# Fitting a helical minibinder to a GspE N-terminal domain

A surface that mixes exposed aromatic rings with charged side chains poses two chemical problems at once. A binder has to cover the rings with nonpolar groups, and it has to offer polar partners to any charges that it shields from water. The target here, a type II secretion system protein GspE N-terminal domain-containing protein from Cyanophyceae, presented such a surface.

Target sequence: MQLGQILLQKKWISSEQLEEVIQLQISQKNRLGELLLQKGLIVNNQLEAALKEQYWRKNGFWVID

Starting minibinder, 84 residues: SMNLRRAFKRLMRKLLDNPDEDESELWRRESAKLAAEARADGSPAALRFIEMLEEIEREAEELGSPNAFYDVMPEKFKEFLRRQ

In silico complex, binder last:
């Protein structure tokens, strides 16, 4: 699961906010998390928690379903 | 009977979804609720689940680092499931 989808599921960003940042990312060579922080849409603790969830999902440990 | 996998998921979800709360306090509060449910269940698996929660707390406290519970919980739960 991509980082943006995790943040949407947590309701920490809106789909409109995510789309806006993705469009910005096309013109800038920054990672999605960096842009979200720069725009003030999330804070460091939120990004860390979302990245940990992404890691757990990638490694097959996620059992919420 | 108590669904131990779902209970563990609830605890993990609380930690991952509330990064602004004190991690140790949040874990202790939520794990105590699960321990009480497990005691009421009383099955051998539920009692071993309580032991696993205590082990997680001891190891996380020994690490003392930020997010120590996140780092310890997945491996302990995998080990717990394997021993069922």
């Amino acid at each position: 699961m991509q980082l943006g989808q995790i943040l949407l599921q947590k309701k920490w960003i809106s789909s409109e906010q995510l789309e806006e940042v993705i469009q910005l990312q096309i013109s800038q060579k920054n990672r999605l998390g960096e842009l979200l922080l720069q725009k003030g849409l999330i804070v460091n603790n939120q990004l860390e928690a979302a990245l940990k969830e992404q890691y757990w999902r990638k490694n097959g440990f996620w059992v919420i379903d | 009977s108590m669904n131990l996998r779902r209970a563990f998921k609830r605890l993990m979800r609380k930690l991952l979804d509330n990064p602004d709360e004190d991690e140790s306090e949040l874990w202790r509060r939520e794990s105590a609720k699960l321990a009480a449910e497990a005691r009421a269940d009383g099955s051998p698996a539920a009692l071993r689940f309580i032991e696993m929660l205590e082990e997680i707390e001891r190891e996380a406290e020994e690490l003392g680092s930020p997010n120590a519970f996140y780092d310890v919980m997945p491996e302990k739960f995998k080990e717990f499931l394997r021993r069922q």

All structures and binding outcomes described here were predicted by computation, and none was measured.

The starting binder met the target with helix 1, the loop after it, and helix 4. Binder residues F8, M12, P74, F77 and K78 gathered around target F61, while M12, Y70 and P74 lay against target W56. Salt bridges joined binder R13 to target E53, binder D17 to target K10, and binder D71 to target K52. At each step, mutations were made in the binder that ranked highest so far, the running best, and the variant was compared with it.

## Helix 1 and the adjoining loop

Step 1 combined L16E, P74Q and K78A, and the computed call was that binding went sharply down. The backbone of binder L16 had formed a hydrogen bond with target K10, P74 had rested on target W56 and F61, and K78 on F61. The variant could not be placed reliably, so its contacts were unknown. Adding a charge while removing nonpolar surface was a plausible cause, but the three effects could not be separated.

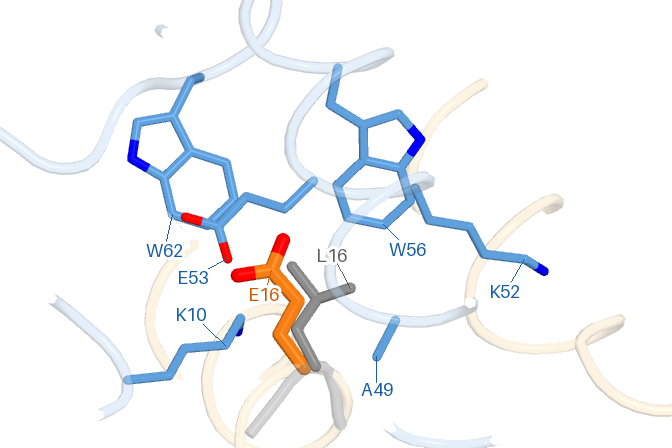
L16E, with the variant laid onto the earlier design's pose, showing the old side chain in gray, the new one in orange, and target K10, A49, K52, E53, W56 and W62 in blue. Each close-up shows one of several predicted models, with close polar atoms joined by dashes; only those that persist from model to model count as bonds in the text.

When it came to P19K in step 2, predicted binding got worse. The binder's loop proline had nestled against target W12, N45, Q46 and A49, and with lysine no dependable complex emerged. Proline is compact and restricts the backbone, so a long, flexible, charged replacement may have disturbed both the fit and the shape of the loop.

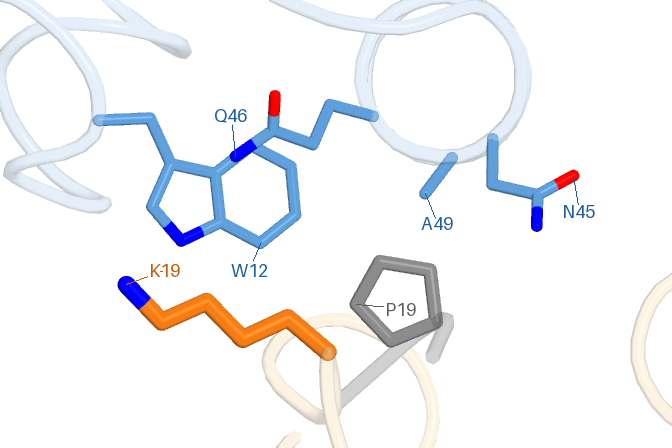
P19K beside target W12, N45, Q46 and A49.

In step 3, the K9F and D17M variant showed reduced binding in the prediction. Binder K9 had only grazed target V63, I64 and D65, whereas D17 had paired with target K10, although it also lay near the like charge of target E53. Methionine could not preserve that salt bridge, which may have mattered, but the variant's placement was uncertain and K9F could also have contributed.

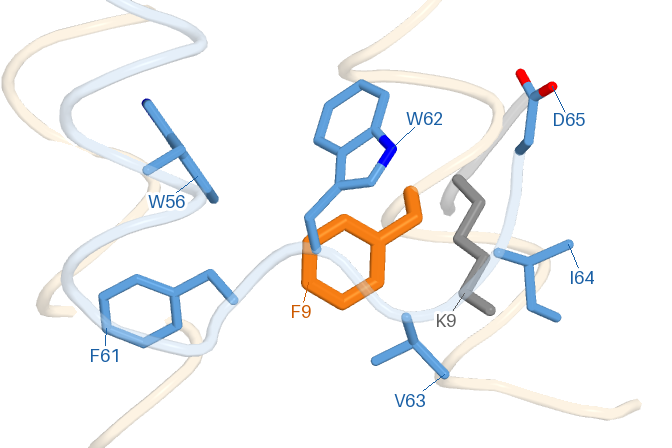
K9F beside target W56, F61, W62, V63, I64 and D65.

Step 4, with P19N, N67Q and Y70D, counted as a loss for predicted binding. Besides removing the loop proline, it altered two binder residues that had leaned on target K52, one of which, Y70, also met target W56. Aspartate might attract a lysine, but it cannot replace the broad face of a ring. No trustworthy pose was available to test this reading.

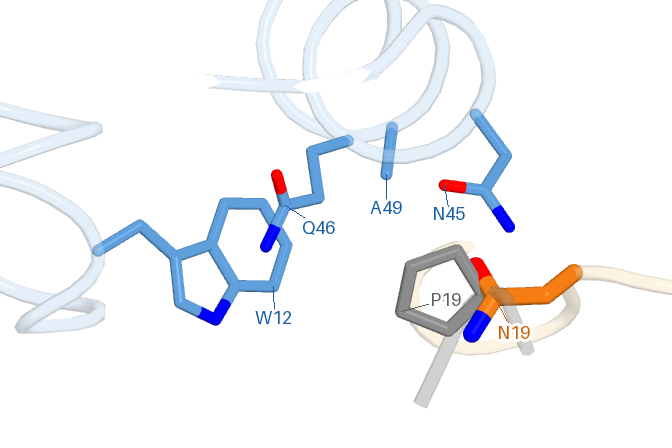
P19N beside target W12, N45, Q46 and A49.

## Helix 4 and the aromatic patch

With E75R in step 5, modelled engagement of the target persisted about unchanged. Neither side chain at this helix 4 position held a steady target contact, which probably explained why a charge reversal was tolerated. Binder R13 stopped touching target I64 without evident cost. The starting design remained the running best.

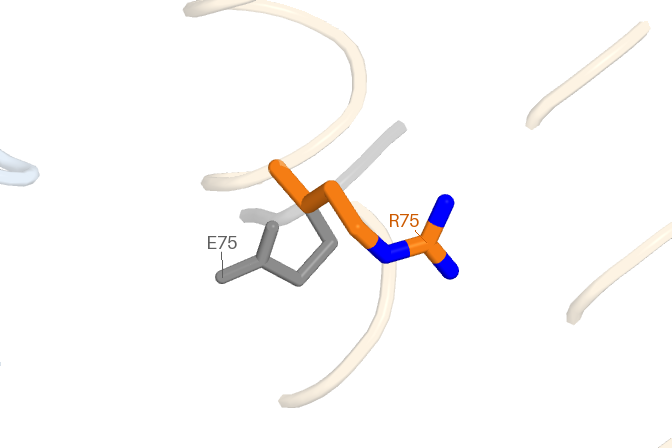
E75R, with no target residue near enough to be drawn.

For F8M and P74Y in step 6, the call was that predicted binding went up. Binder M8 gave up the contact that F8 had made with target F61, and Y74 lay against target Y55 and W56 instead of W56 and F61. Along helix 1, R5 gained a contact with target I64 as R13 lost one, and K9 gained packing against target W62 and a salt bridge to target D65. These additions may have outweighed the losses at F61, though neither mutation could be credited alone. The variant became the running best.

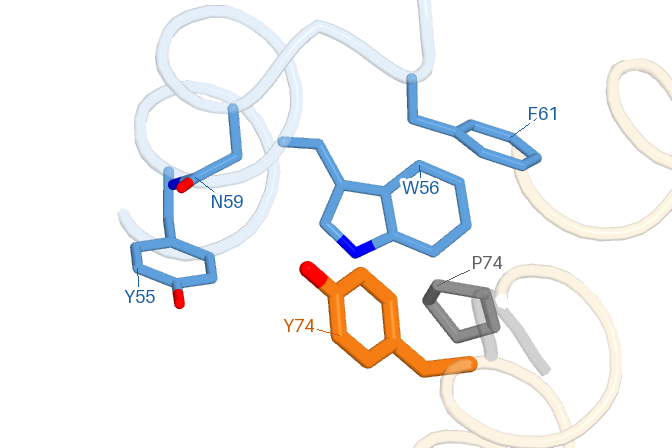
P74Y beside target Y55, W56, N59 and F61.

## The charged residues and their neighbours

When it came to R13Q, E23Q and Y74P in step 7, predicted binding got better. Binder R13 had paired with target E53 but had also sat near the positive charges of target K10 and R57. Neutral Q13 formed hydrogen bonds to target E53 and W62 and still lay against W62, suggesting that it kept a polar partnership while relieving repulsion.

The restored P74 again met target W56 and F61, and binder position 23 had no steady contact in either form. Elsewhere, binder L16 shifted from target K52 to A49 and D71 gained a salt bridge to K52, while binder N67 lost a hydrogen bond to K52 and L81 left target F61. The gain belonged to the combination, and all three mutations were carried forward.

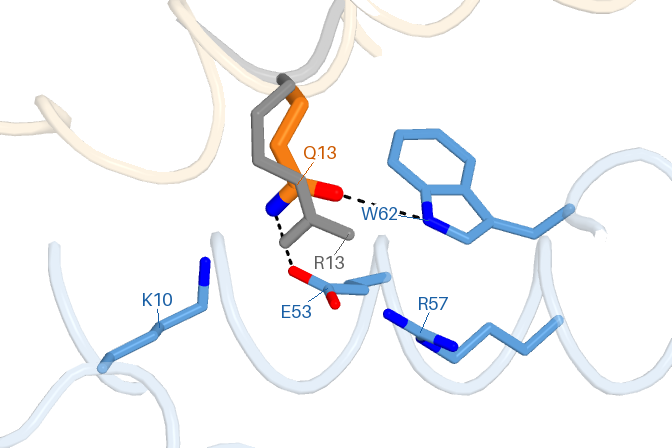
R13Q beside target K10, E53, R57 and W62.

The D71V variant of step 8 showed greatly reduced binding in the model. Valine could not make the salt bridge from binder D71 to target K52, and the binder no longer had a well-defined position. Because this mutation stood alone, it pointed directly to the importance of position 71, most likely through its negative charge.

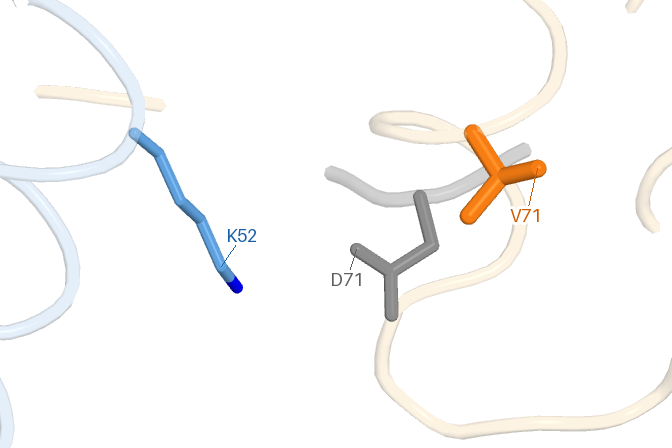
D71V beside target K52.

Step 9, pairing L16F with Y70F, was a heavy loss for predicted binding. Binder L16 had fitted among target A49, E53, W56 and W62, and Y70 against target A49 and K52. Both mutations might look conservative, yet one put a rigid ring into a closely surrounded position and the other removed a hydroxyl group. Either could have been responsible, and no reliable structure distinguished them.

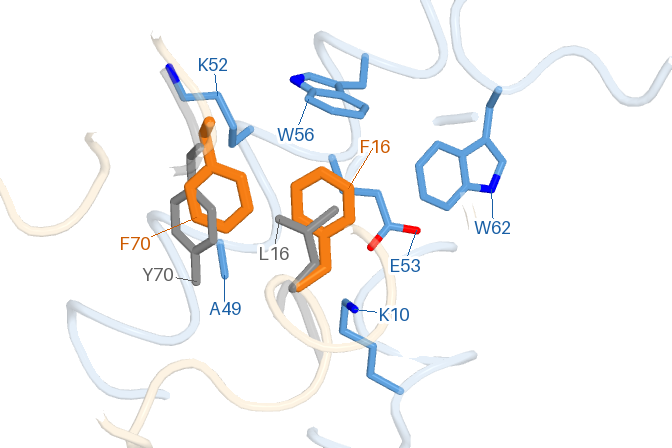
L16F and Y70F beside target K10, A49, K52, E53, W56 and W62.

## The periphery and the helix 4 face

In step 10, computed engagement by the E25A and E75R variant stayed about the same. Neither binder position, on helices 2 and 4 respectively, made a lasting target contact before or after. Binder R5 picked up a contact with target V63, but the design from step 7 remained the running best.

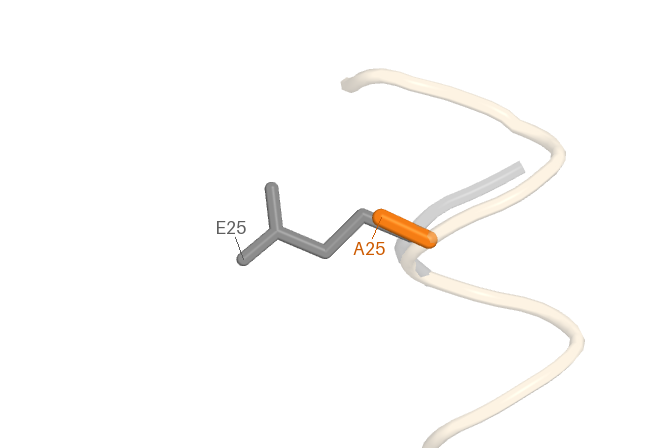
E25A, with no target residue near enough to be drawn.

Step 11 brought together M8F, E75R and K78L, and the computed call was that binding rose. The restored binder F8 lay against target F61, which M8 had not steadily reached. R75 only brushed target W56, and L78 lightly touched target W56, F61 and I64, where K78 had skimmed F61 alone. Binder M12 also gained contact with F61, Y70 a backbone hydrogen bond to W56, and D71 packing against target K52, while L16 left W56.

Better nonpolar coverage of the aromatic patch was a reasonable explanation. Since E75R had twice made little difference, the other two mutations were the likelier contributors, but all three entered the running best.

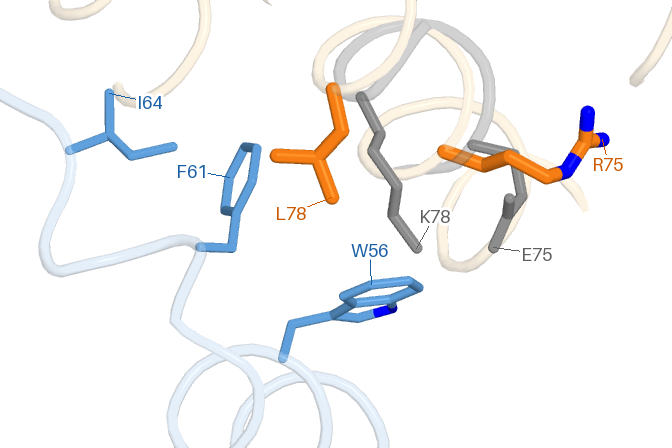
K78L and E75R beside target W56, F61 and I64.

As for D71E in step 12, predicted binding got better. Glutamate kept the salt bridge to target K52, although the packing that aspartate had made there disappeared. Farther away, binder K9 gained a hydrogen bond to the backbone of target I64, Q13 gained one to target R57, and L81 met target D65, while R5 left I64. The extra methylene group may have let the charges pair at a spacing that suited the rest of the interface. This variant became the running best.

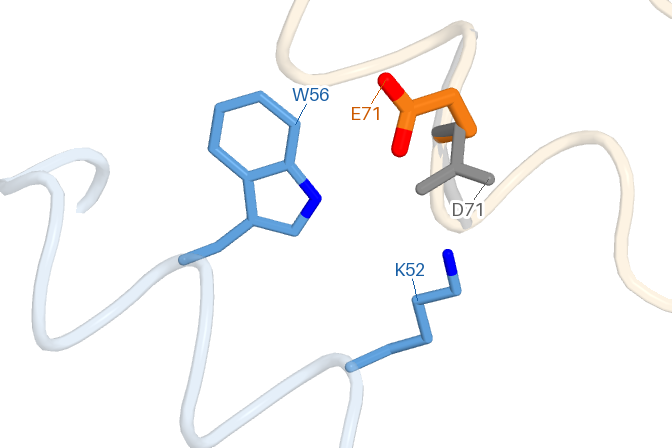
D71E beside target K52 and W56.

## Contacts with the target's C-terminal end

The K9Q, L16Q and D17E variant of step 13 showed much weaker predicted binding. By then, binder K9 lay along target F61 and W62, donated hydrogen bonds to the backbone of W62 and I64, and paired with target D65. Glutamine lacked its charge and reach. L16Q made a packing residue polar, and D17E lengthened the partner of target K10. Any of these could have hurt, and the variant's binding mode was unresolved.

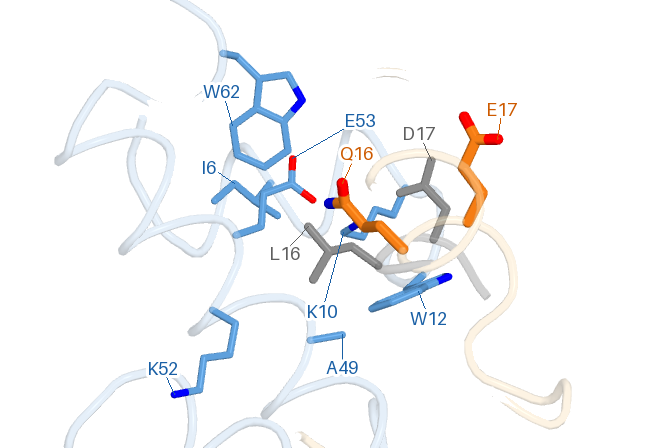
L16Q and D17E, with the variant laid onto the earlier design's pose, beside target I6, K10, W12, A49, K52, E53 and W62.

Step 14, comprising Y70H, L78P and L81R, counted as a large loss for modelled binding. Binder Y70 had contacted target A49, K52 and W56, both leucines had covered target I64, and L81 had also touched target D65. Proline tends to break a helix, and the other replacements were more polar than the originals. Damage to the helix 4 face was therefore plausible, although no credible complex was obtained.

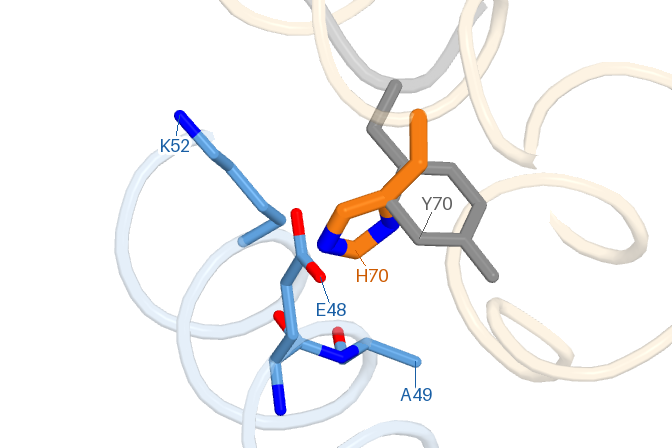
Y70H, with the variant laid onto the earlier design's pose, beside target E48, A49 and K52.

With L78K alone in step 15, predicted engagement waned sharply. Leucine had rested on target I64, whereas lysine lay against target F61. Binder K9 lost its contact with F61, M12 moved from target W62 to W56, and Q13 lost its hydrogen bond to target R57. A new hydrogen bond from binder N67 to target K52 evidently did not compensate. This reversal isolated the value of leucine in the running best, perhaps as a nonpolar partner for I64 that kept neighbouring contacts aligned.

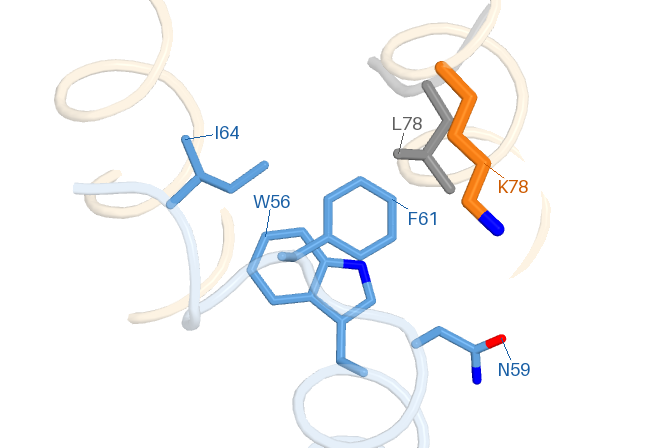
L78K beside target W56, N59, F61 and I64.

## The salt bridges of helix 1 and the loop

For D17Q and R75L in step 16, the call was that predicted binding fell steeply. Binder R75 had made only glancing contact with target W56, so suspicion fell mainly on removing the D17 salt bridge to target K10. Any relief of repulsion from target E53 was apparently insufficient. With two mutations and an uncertain pose, this remained an inference.

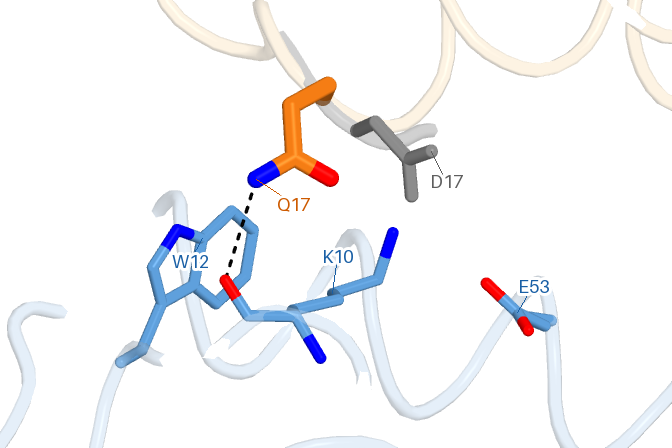
D17Q beside target K10, W12 and E53.

When it came to K9R, D17V and P19L in step 17, computed binding got far worse. Arginine retained a charge for target D65 but changed the hydrogen-bonding geometry, valine removed the acidic partner of target K10, and leucine replaced the rigid proline beside target W12. The variant had no convincing placement, leaving each mutation's share unknown.

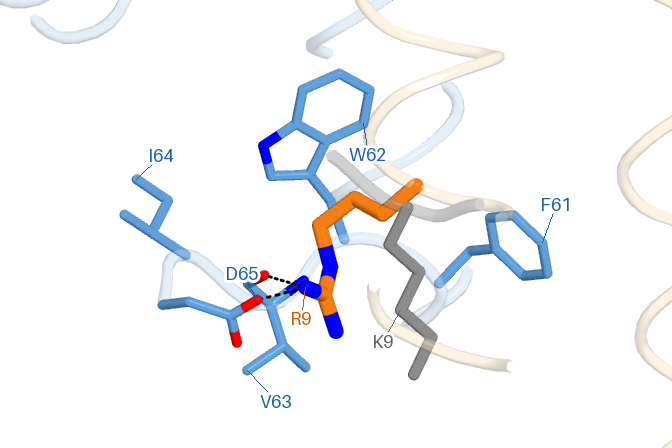
K9R beside target F61, W62, V63, I64 and D65.

In step 18, the K9W, Y70L and P74F variant showed greatly reduced predicted binding. Tryptophan could not reproduce the lysine's salt bridge to target D65, leucine removed the ring beside target A49 and K52, and phenylalanine added bulk near target W56 and F61. No pose could be trusted. Tyrosine at binder position 74 had been part of an improvement in step 6, so a ring there was not necessarily the cause.

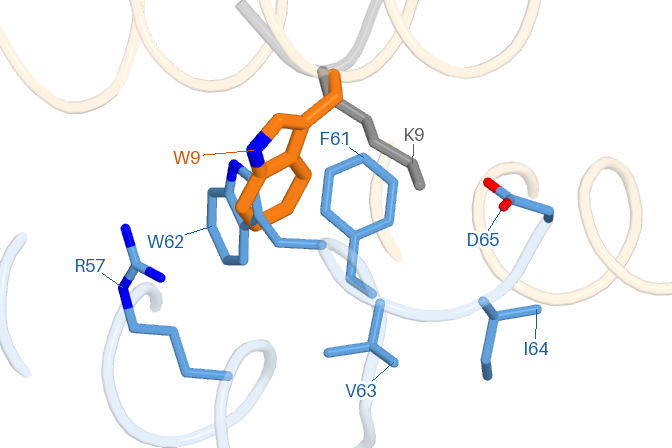
K9W, with the variant laid onto the earlier design's pose, beside target R57, F61, W62, V63, I64 and D65.

Step 19, with R5Q, P19Y and D20S, was a severe loss for predicted binding. Binder R5 had scarcely reached target D65, and D20 had no steady contact, whereas P19 had fitted against target W12, N45, Q46 and A49. Exchanging that proline for a bulky tyrosine was the likeliest cause, though the complex was too uncertain to confirm it.

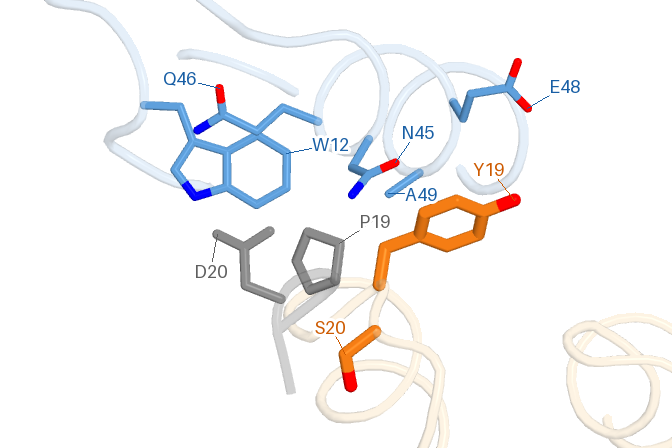
P19Y and D20S beside target W12, N45, Q46, E48 and A49.

## The whole interface

The best design overall came from step 12. It ranked far above the start in predicted binding and had a confidently modelled interface. It carried R13Q, E23Q, D71E, E75R and K78L, with positions 8 and 74 back at their original residues.

Final sequence: SMNLRRAFKRLMQKLLDNPDEDQSELWRRESAKLAAEARADGSPAALRFIEMLEEIEREAEELGSPNAFYEVMPRKFLEFLRRQ

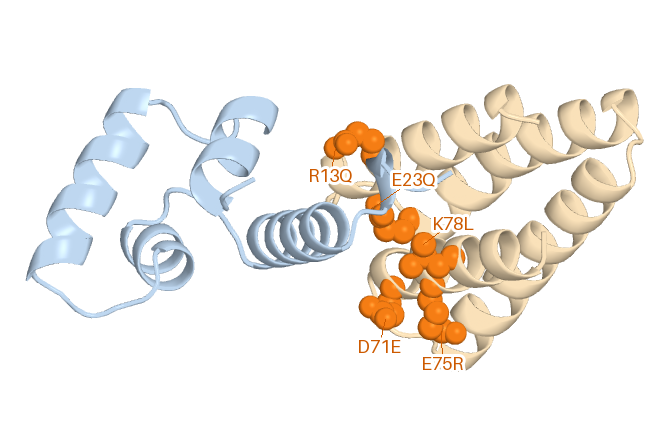
The final complex, with the target in pale blue, the binder in pale orange, and side chains that differ from the start as orange spheres.

The predictions favored nonpolar cover for the target's rings and neighbouring hydrophobic surface. Binder F8, M12, P74 and F77 surrounded target F61, L16 and Y70 met target A49, and L78 and L81 covered target I64. Single mutations supported leucine over lysine at binder position 78 and compact proline over lysine at position 19, beside target W12.

Around this packing, the predictions favored matched polar partners. The clearest was an acid at binder position 71 for target K52, preferably glutamate. Evidence from combined mutations also supported binder K9 for target D65 and the nearby backbone, D17 for target K10, and neutral Q13 between target E53 and R57. The changes to avoid, by these predictions, were removing those salt bridges, replacing the loop proline, and putting polar or bulkier residues at position 16. Every variant that replaced Y70 also fared worse, although neither it nor L16 was changed alone.